Interviewer: What surface does the binder cover on this target, a HEPN domain-containing protein from Desulfobulbales?

The target sequence, possibly one domain of the protein, is MNIVQIDNWQEYLRDGEQFLGTADRALIKRSEIFTPVILYNIACMGIEKLIMAFLMKHGDLAENHTMEDLAYALKKHINLSESFAEKLQFLDKFQEICDLDSYVTHPLTRDDAIKILAIGREVRNLLLPLLT

The starting design, a 94-residue minibinder, is MRRRRRSRRSRAEREALRRELREALESFGDEVVPDDPEERRRFLSGVAGDDDAMEELLQILRGMKRSYERMGNDRSAERAEKIIELVEELIFAD

Here is the predicted structure of the unmutated complex.
């Protein structure tokens, strides 16, 4: 009895899958409504929820939810390749743009959204087998 | 057991609900609703006019509400709940 699961990790998993599913569908079908910035935010929430579900299942948390901090917490439990960790850090780059209220200088493109959602799929593919 | 019911809401009542939804979303914050005024207008108009987009938004908001409740952020949880109720009124009342 060395791991006490934190309650509601299944709910985080469900929410994370829902967020990523919505972002994927919206990129394909509703990009006029769900613009790249919106898709970025939804995808990042989904990625965060999946990582948190995994951590909570293993009795852990991340206090700060930057992708760097989430990756650090995740490394305590699984072997992350350096390239995978770099993909998560790439997501933090876009967060800095959004946090500076600089939407008039460097708007996210559709190509950016495609990359972001590909990272989301990689996170899902990594973690979902470990959560089921 | 889907209840078939004729809409009791007039076109004017549905438009009032859509305006109220827009206002609630504008006050909600930046996690889902864009900060850029033009993107925000397109998002709010697009979601309010597309039942499938409203359904997707509903699921996102429910997840966000659970997160706010878990963090003890009652104000944001209440804002999310208000928007959830408005979306449900628009989707399921007719």
């Amino acid at each position: 009895m060395n791991i006490v699961q934190i309650d509601n990790w299944q709910e985080y998993l469900r929410d994370g899958e829902q967020f990523l599913g919505t972002a994927d569908r919206a990129l394909i079908k509703r990009s006029e409504i769900f613009t790249p910035v919106i898709l970025y935010n939804i995808a990042c929430m989904g990625i965060e929820k999946l990582i948190m579900a995994f951590l909570m299942k293993h009795g852990d948390l991340a206090e700060n939810h930057t992708m760097e901090d989430l990756a650090y917490a995740l490394k305590k439990h699984i072997n992350l390749s350096e390239s995978f960790a770099e993909k998560l850090q790439f997501l933090d780059k876009f967060q800095e743009i959004c946090d500076l209220d600089s939407y008039v200088t460097h708007p996210l493109t559709r190509d950016d959204a495609i990359k972001i959602l590909a990272i989301g799929r990689e996170v899902r593919n990594l973690l979902l087998p470990l959560l089921t | 057991m889907r209840r078939r019911r004729r809409s009791r809401r007039s076109r004017a009542e549905r438009e009032a609900l859509r305006r109220e939804l827009r206002e609630a979303l504008e006050s909600f914050g930046d996690e889902v609703v864009p900060d850029d005024p033009e993107e925000r207008r397109r998002f709010l108009s697009g979601v309010a006019g597309d039942d499938d987009a409203m359904e997707e938004l509903l699921q996102i908001l429910r997840g966000m509400k659970r997160s706010y409740e878990r963090m003890g952020n009652d104000r944001s949880a209440e804002r999310a709940e208000k928007i959830i109720e408005l979306v449900e009124e628009l989707i399921f009342a007719d």

Designer: It covers a mostly helical face. The target's Phe19, Ile38, Ile42 and Met45, with loop residues Ile33 and Phe34, offer hydrophobic surface, while its Glu11, Asp15, Arg25, Arg30 and Lys49 supply charges. The binder meets them with its second and third helices and nearby loops. All structures and binding effects here are computed, and none has been tested experimentally.

Interviewer: We compare each candidate with the reference, the best design so far. What do the binder loop mutations V32R and D36N do?

Designer: Computed binding goes down sharply. The binder's Val32 grazes the target's Ile38 and Met45, and its Asp36 grazes Tyr103. The candidate has no reliable placement. Arginine may suit those hydrophobic neighbors poorly, but the two effects cannot be separated.

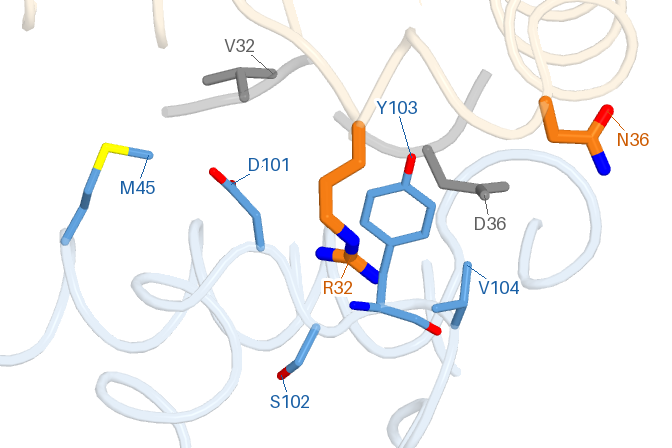
V32R and D36N overlaid on the reference pose near target Met45 and Tyr103, with old side chains gray, new ones orange and target residues blue. In every panel, a dashed line is a polar contact in that particular model; the discussion ignores those that don't recur across predictions.

Interviewer: What about E39W in the second helix with I60V in the third?

Designer: That is a large predicted loss. The binder's Glu39 hydrogen-bonds to target Thr35, and its Ile60 rests against Phe19, Thr22 and Ile42. One mutation adds bulk and the other trims it; either or both could explain the uncertain pose.

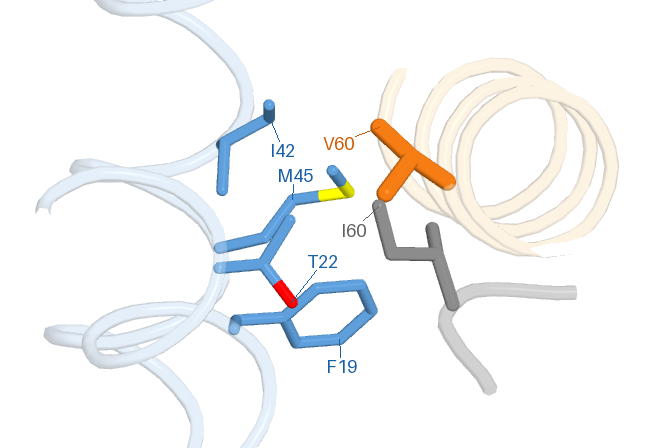
I60V with target Phe19, Thr22, Ile42 and Met45.

Interviewer: And D50S, in the loop between those helices?

Designer: It is predicted to weaken binding. The binder's Asp50 forms a salt bridge with target Arg30. Neutral serine cannot supply that charge pairing, which may be why the model finds no dependable arrangement.

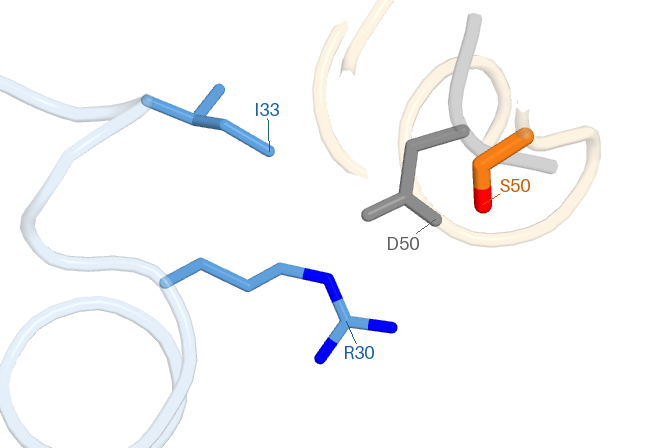
D50S beside target Arg30 and Ile33.

Interviewer: How does E56G fare in the third helix?

Designer: It is much less likely to bind, by the model. The binder's Glu56 lies against target Thr22, hydrogen-bonds to it and Gln18, and pairs with Arg25. Glycine leaves that surface uncovered and can loosen a helix, plausibly explaining the unresolved pose.

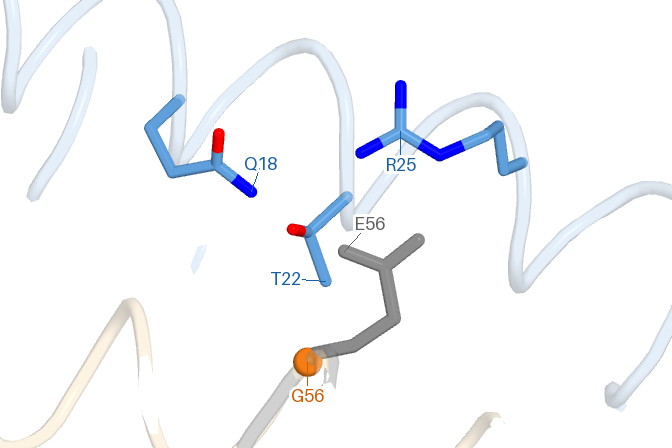
E56G overlaid on the reference pose, with target Gln18, Thr22 and Arg25.

Interviewer: What happens with F43Q in the second helix?

Designer: It is predicted to be very harmful. The binder's Phe43 nestles against the target's Ile33, Phe34 and Ile38. A polar amide probably replaces that ring poorly, and no convincing complex emerges.

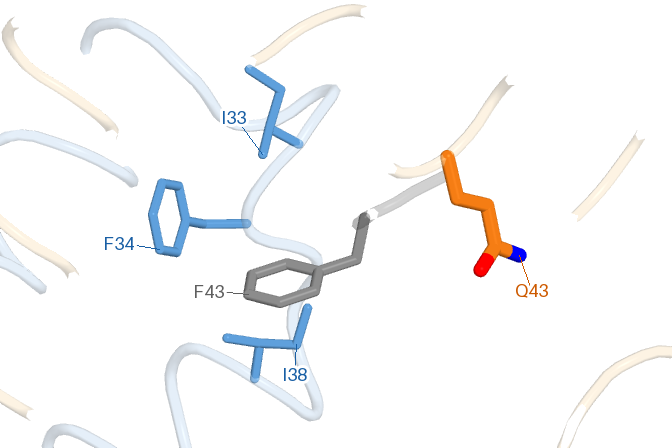
F43Q overlaid on the reference pose, facing target Ile33, Phe34 and Ile38.

Interviewer: And I60Q in the third helix?

Designer: Computed binding drops steeply. The binder's Ile60 sits on a largely nonpolar patch of target Phe19, Thr22 and Ile42. Burying glutamine there would likely leave its amide short of hydrogen bonds, and the placement becomes uncertain.

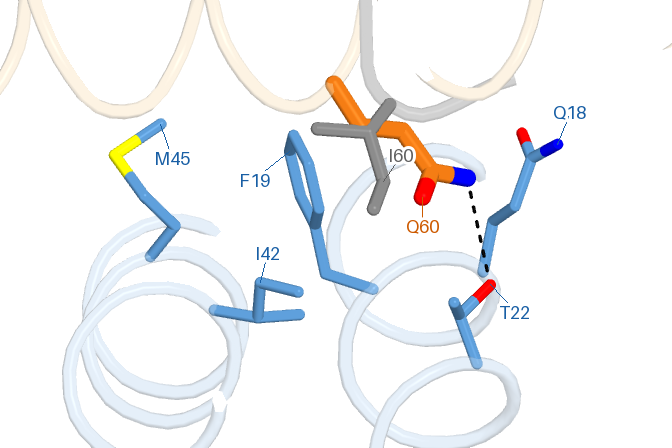
I60Q among target Gln18, Phe19, Thr22, Ile42 and Met45.

Interviewer: What does Y68K do, further along that helix?

Designer: It is predicted to strengthen binding, and becomes the reference. Neither tyrosine nor lysine keeps steady contact with the target. Elsewhere, the binder's Val32 gains a backbone hydrogen bond to target Asn41 and contact with Ile42, and its Pro34 meets Val37, while its Glu56 loses the bond to Gln18. The effect seems indirect, and the contacts do not reveal its cause.

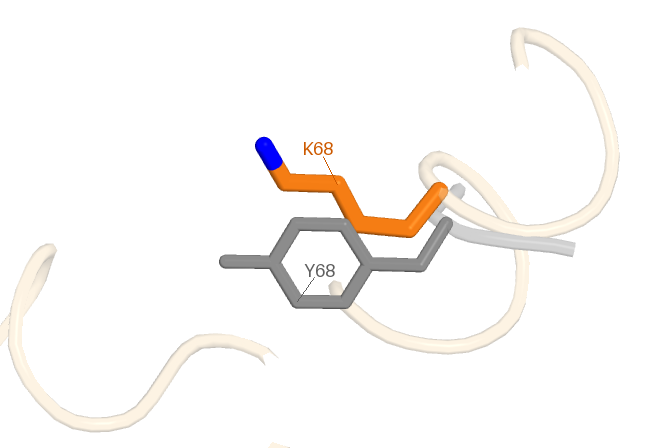
Y68K, with no target residue near enough to draw.

Interviewer: With Lys68 in place, what about F43M?

Designer: The predicted loss is large, and the pose is unreliable. Methionine is hydrophobic, so greasiness alone appears insufficient. The target's Ile33, Phe34 and Ile38 may need the broad, rigid ring of binder Phe43.

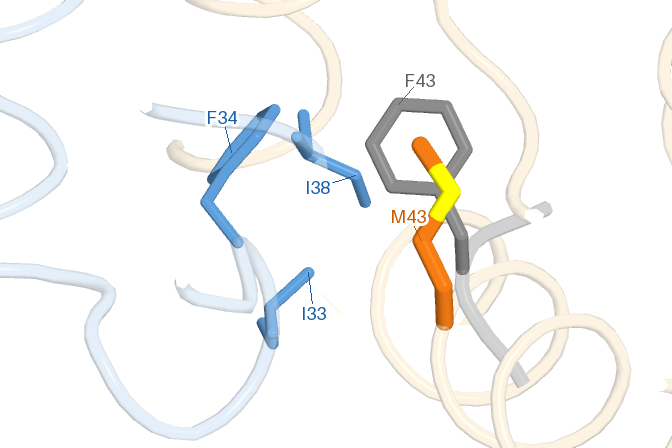
F43M beside target Ile33, Phe34 and Ile38.

Interviewer: And F43P?

Designer: By the model, it is far less likely to bind. Proline removes the ring from that same target cluster and may also disrupt the binder's second helix. No trustworthy pose remains.

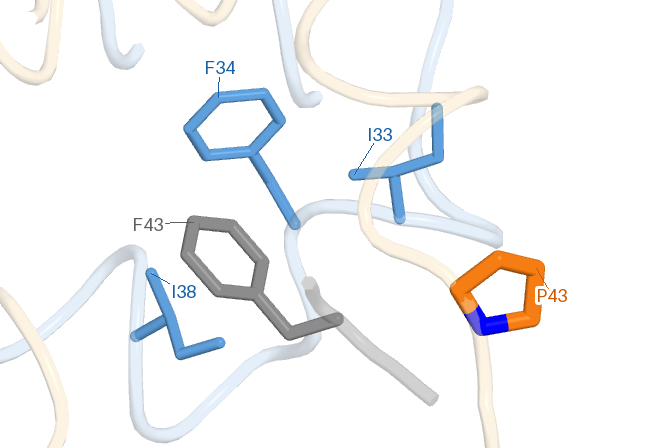
F43P overlaid on the reference pose, near target Ile33, Phe34 and Ile38.

Interviewer: How about R66F in the third helix?

Designer: It is predicted to weaken binding greatly. The binder's Arg66 makes a salt bridge with target Asp15. An uncharged ring offers that acidic patch no partner, which may explain why the candidate does not settle into place.

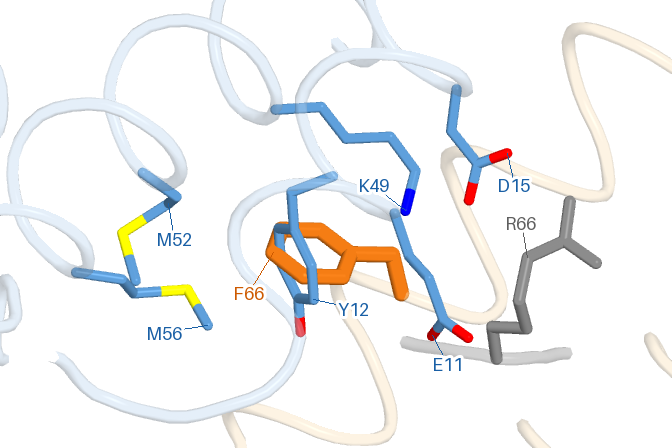
R66F overlaid on the reference pose, with target residues including Glu11, Tyr12, Asp15 and Lys49.

Interviewer: What comes of the loop mutation D35E with R42Y in the second helix?

Designer: Computed binding falls a long way. The binder's Asp35 only brushes target Leu100, and its Arg42 only brushes Glu32. Such faint contacts explain neither the loss nor the uncertain pose, and neither mutation can be singled out.

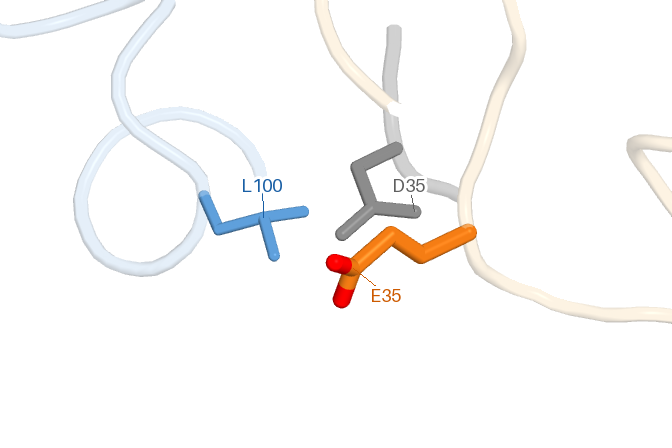
D35E overlaid on the reference pose, near target Leu100.

Interviewer: And the loop mutation E31V with R66K?

Designer: Together they are predicted to be very harmful, with no dependable pose. The binder's Glu31 scarcely reaches target Asn41, while its Arg66 pairs with Asp15. Lysine keeps the charge but lacks arginine's reach and forked tip. That could matter, though E31V may contribute.

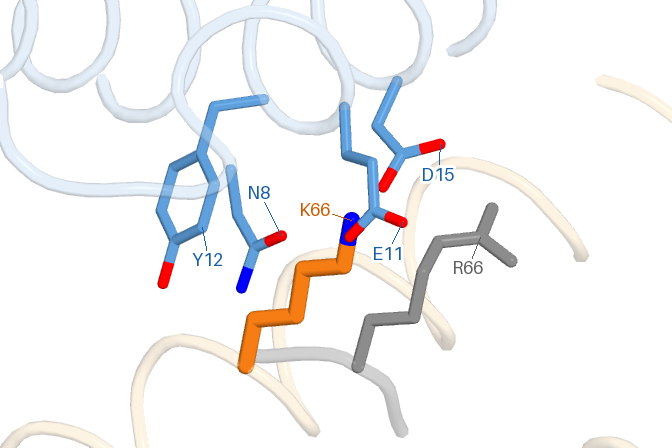
R66K overlaid on the reference pose, with target Asn8, Glu11, Tyr12 and Asp15.

Interviewer: What does E56S give?

Designer: A large predicted loss. In this reference, binder Glu56 lies along target Thr22 and Arg25, with a hydrogen bond to the first and a salt bridge to the second. Serine is probably too short to cover them, and the placement is doubtful.

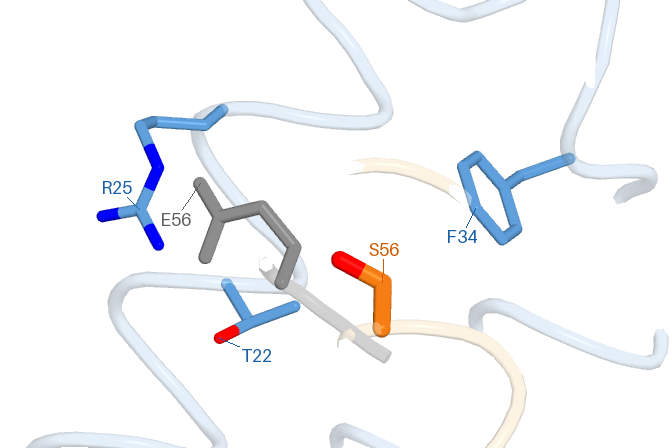
E56S with target Thr22, Arg25 and Phe34.

Interviewer: How do D36E and F43R fare together?

Designer: The candidate is much less likely to bind, by the model, and has no clear pose. Binder Asp36 only skims target Tyr103, whereas F43R swaps the ring for a charge at the hydrophobic cluster. Earlier Phe43 mutations make that the likelier cause, although D36E is not tested alone.

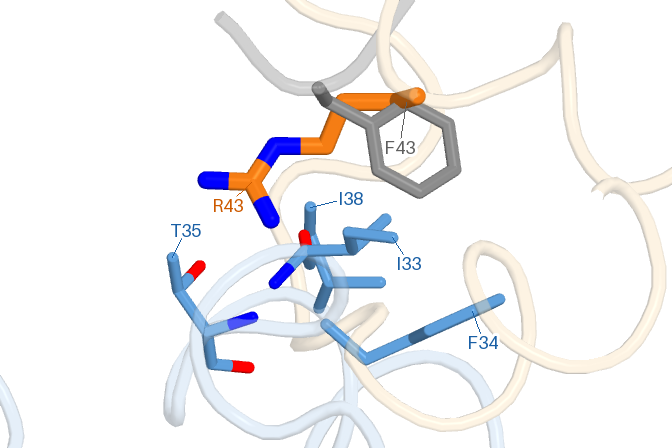
F43R overlaid on the reference pose, beside target Ile33, Phe34, Thr35 and Ile38.

Interviewer: What about D50E?

Designer: Computed binding goes down. Binder Asp50 touches target Arg30 and Ile33 and forms a salt bridge with Arg30; glutamate keeps only the Ile33 contact. The backbone bond to target Asn41 also passes from binder Val32 to Glu31, and binder Pro34 leaves target Val37. Since the charge is unchanged, side-chain length seems to matter.

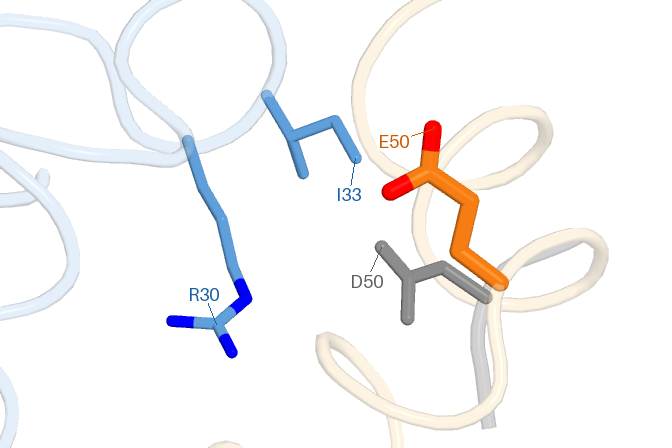
D50E next to target Arg30 and Ile33.

Interviewer: And E39R with E56W?

Designer: They are predicted to weaken binding severely. Binder Glu39 hydrogen-bonds to target Thr35 and Tyr103, and arginine cannot accept those bonds. Tryptophan may be too bulky where binder Glu56 meets target Thr22 and Arg25. With no reliable pose, the causes stay entangled.

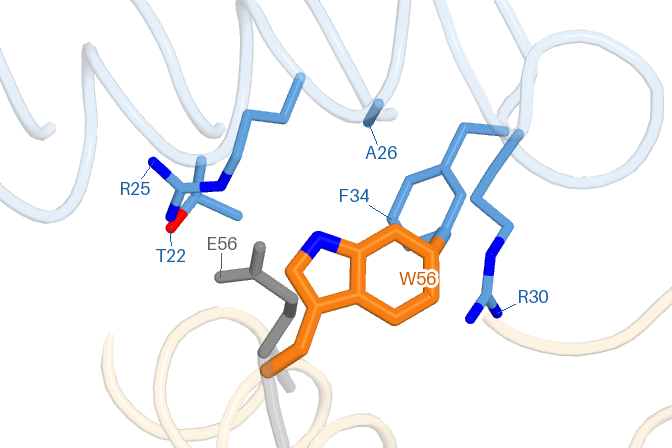
E56W with target Thr22, Arg25, Ala26, Arg30 and Phe34.

Interviewer: What about E56L with I60V?

Designer: Computed binding goes up sharply, making this the reference. Binder Leu56 gives up glutamate's hydrogen bond and salt bridge, but still lies against target Thr22 and Arg25 and now reaches Ala26, Arg30 and Phe34. Binder Val60 keeps only target Ile42, which binder Val32 no longer touches.

Leucine's wider nonpolar contact plausibly outweighs the lost polar bonds, suggesting that glycine and serine lack coverage more than charge. Neither mutation is tested alone, however, so the credit belongs to the pair. It also shows that Val60 can be accommodated, despite the earlier result with E39W.

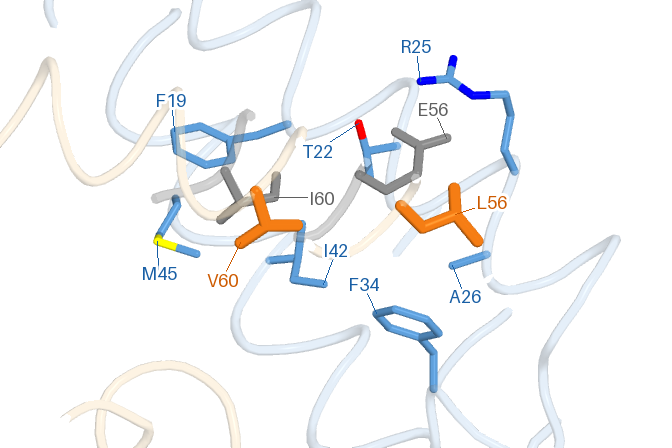
E56L and I60V with target Phe19, Thr22, Arg25, Ala26, Phe34, Ile42 and Met45.

Interviewer: On that background, what does E31L do?

Designer: It is predicted to be helpful, and is carried forward. Binder Glu31 grazes target Asn41, while leucine makes no lasting contact. Binder Val32 now leans against Asn41 instead of hydrogen-bonding to it, and binder Val33 loses contact with target Ile38. The loop may settle differently, but these contacts do not explain the gain.

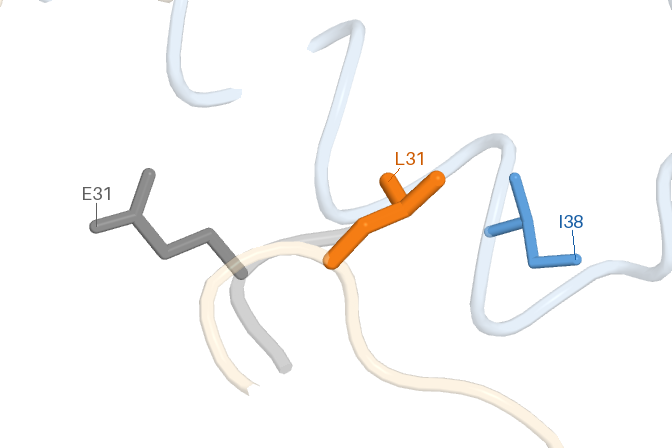
E31L near target Ile38.

Interviewer: And D35K, in the same loop?

Designer: It is predicted to be harmless but no real gain, so the reference stays. Binder Asp35 skims target Ser102 and Tyr103, whereas lysine hydrogen-bonds to the backbone of Cys98 and Asp99. Binder Arg70 also gains contact with target Glu11, while binder Arg66 nears the like-charged target Arg14. These effects may cancel, or exposed hydrogen bonds may simply add little.

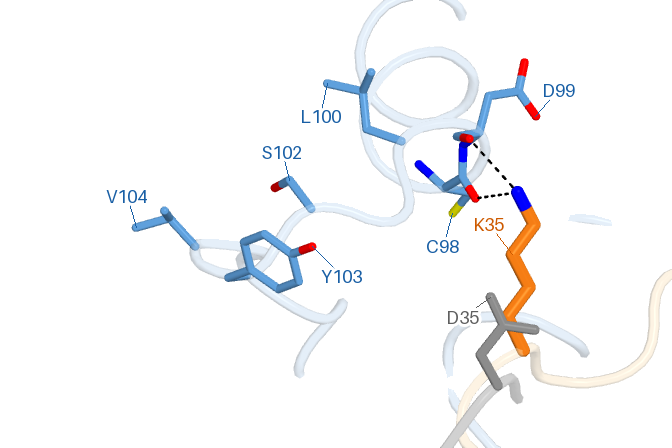
D35K with target Cys98, Asp99, Leu100, Ser102, Tyr103 and Val104.

Interviewer: Which design comes out best overall?

Designer: The one carrying E31L, E56L, I60V and Y68K. It is far more likely to bind than the start, by the model, and its predicted interface is confident.

Its sequence is MRRRRRSRRSRAEREALRRELREALESFGDLVVPDDPEERRRFLSGVAGDDDAMELLLQVLRGMKRSKERMGNDRSAERAEKIIELVEELIFAD

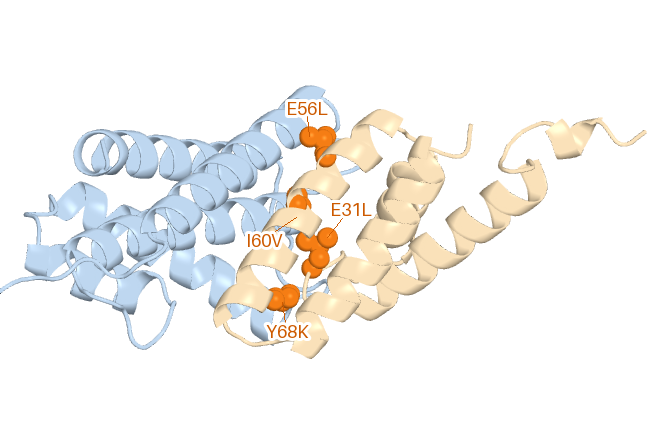
The final complex, with the target pale blue, the binder pale orange and side chains that differ from the start as orange spheres.

Interviewer: What does this target want from a binder?

Designer: The predictions favor a well-fitted hydrophobic center. That means the ring of binder Phe43 against target Ile33, Phe34 and Ile38, and binder Leu56 across target Thr22, Ala26, Arg30 and Phe34, paired with Val60 against target Ile42. Binder Met64 covers target Phe19 and Met45, though it is never varied.

Around that center, they favor matched charges: binder Asp50 and Asp52 at target Arg30, Arg66 at target Asp15, and Arg70 at target Glu11 and Asp15. Binder Gln59 and Ser67 add hydrogen bonds, the former to target Gln18, Thr22 and Arg25 and the latter to Lys49. Of these polar positions, only 50 and 66 are probed. Binder Leu31 and Lys68 are also favored, apparently indirectly.

The predictions argue against replacing the binder's Phe43, shrinking position 56 to glycine or serine, putting glutamine at 60, or removing the charge at 50 or 66. At position 50, even the same charge on a longer side chain is predicted to weaken binding.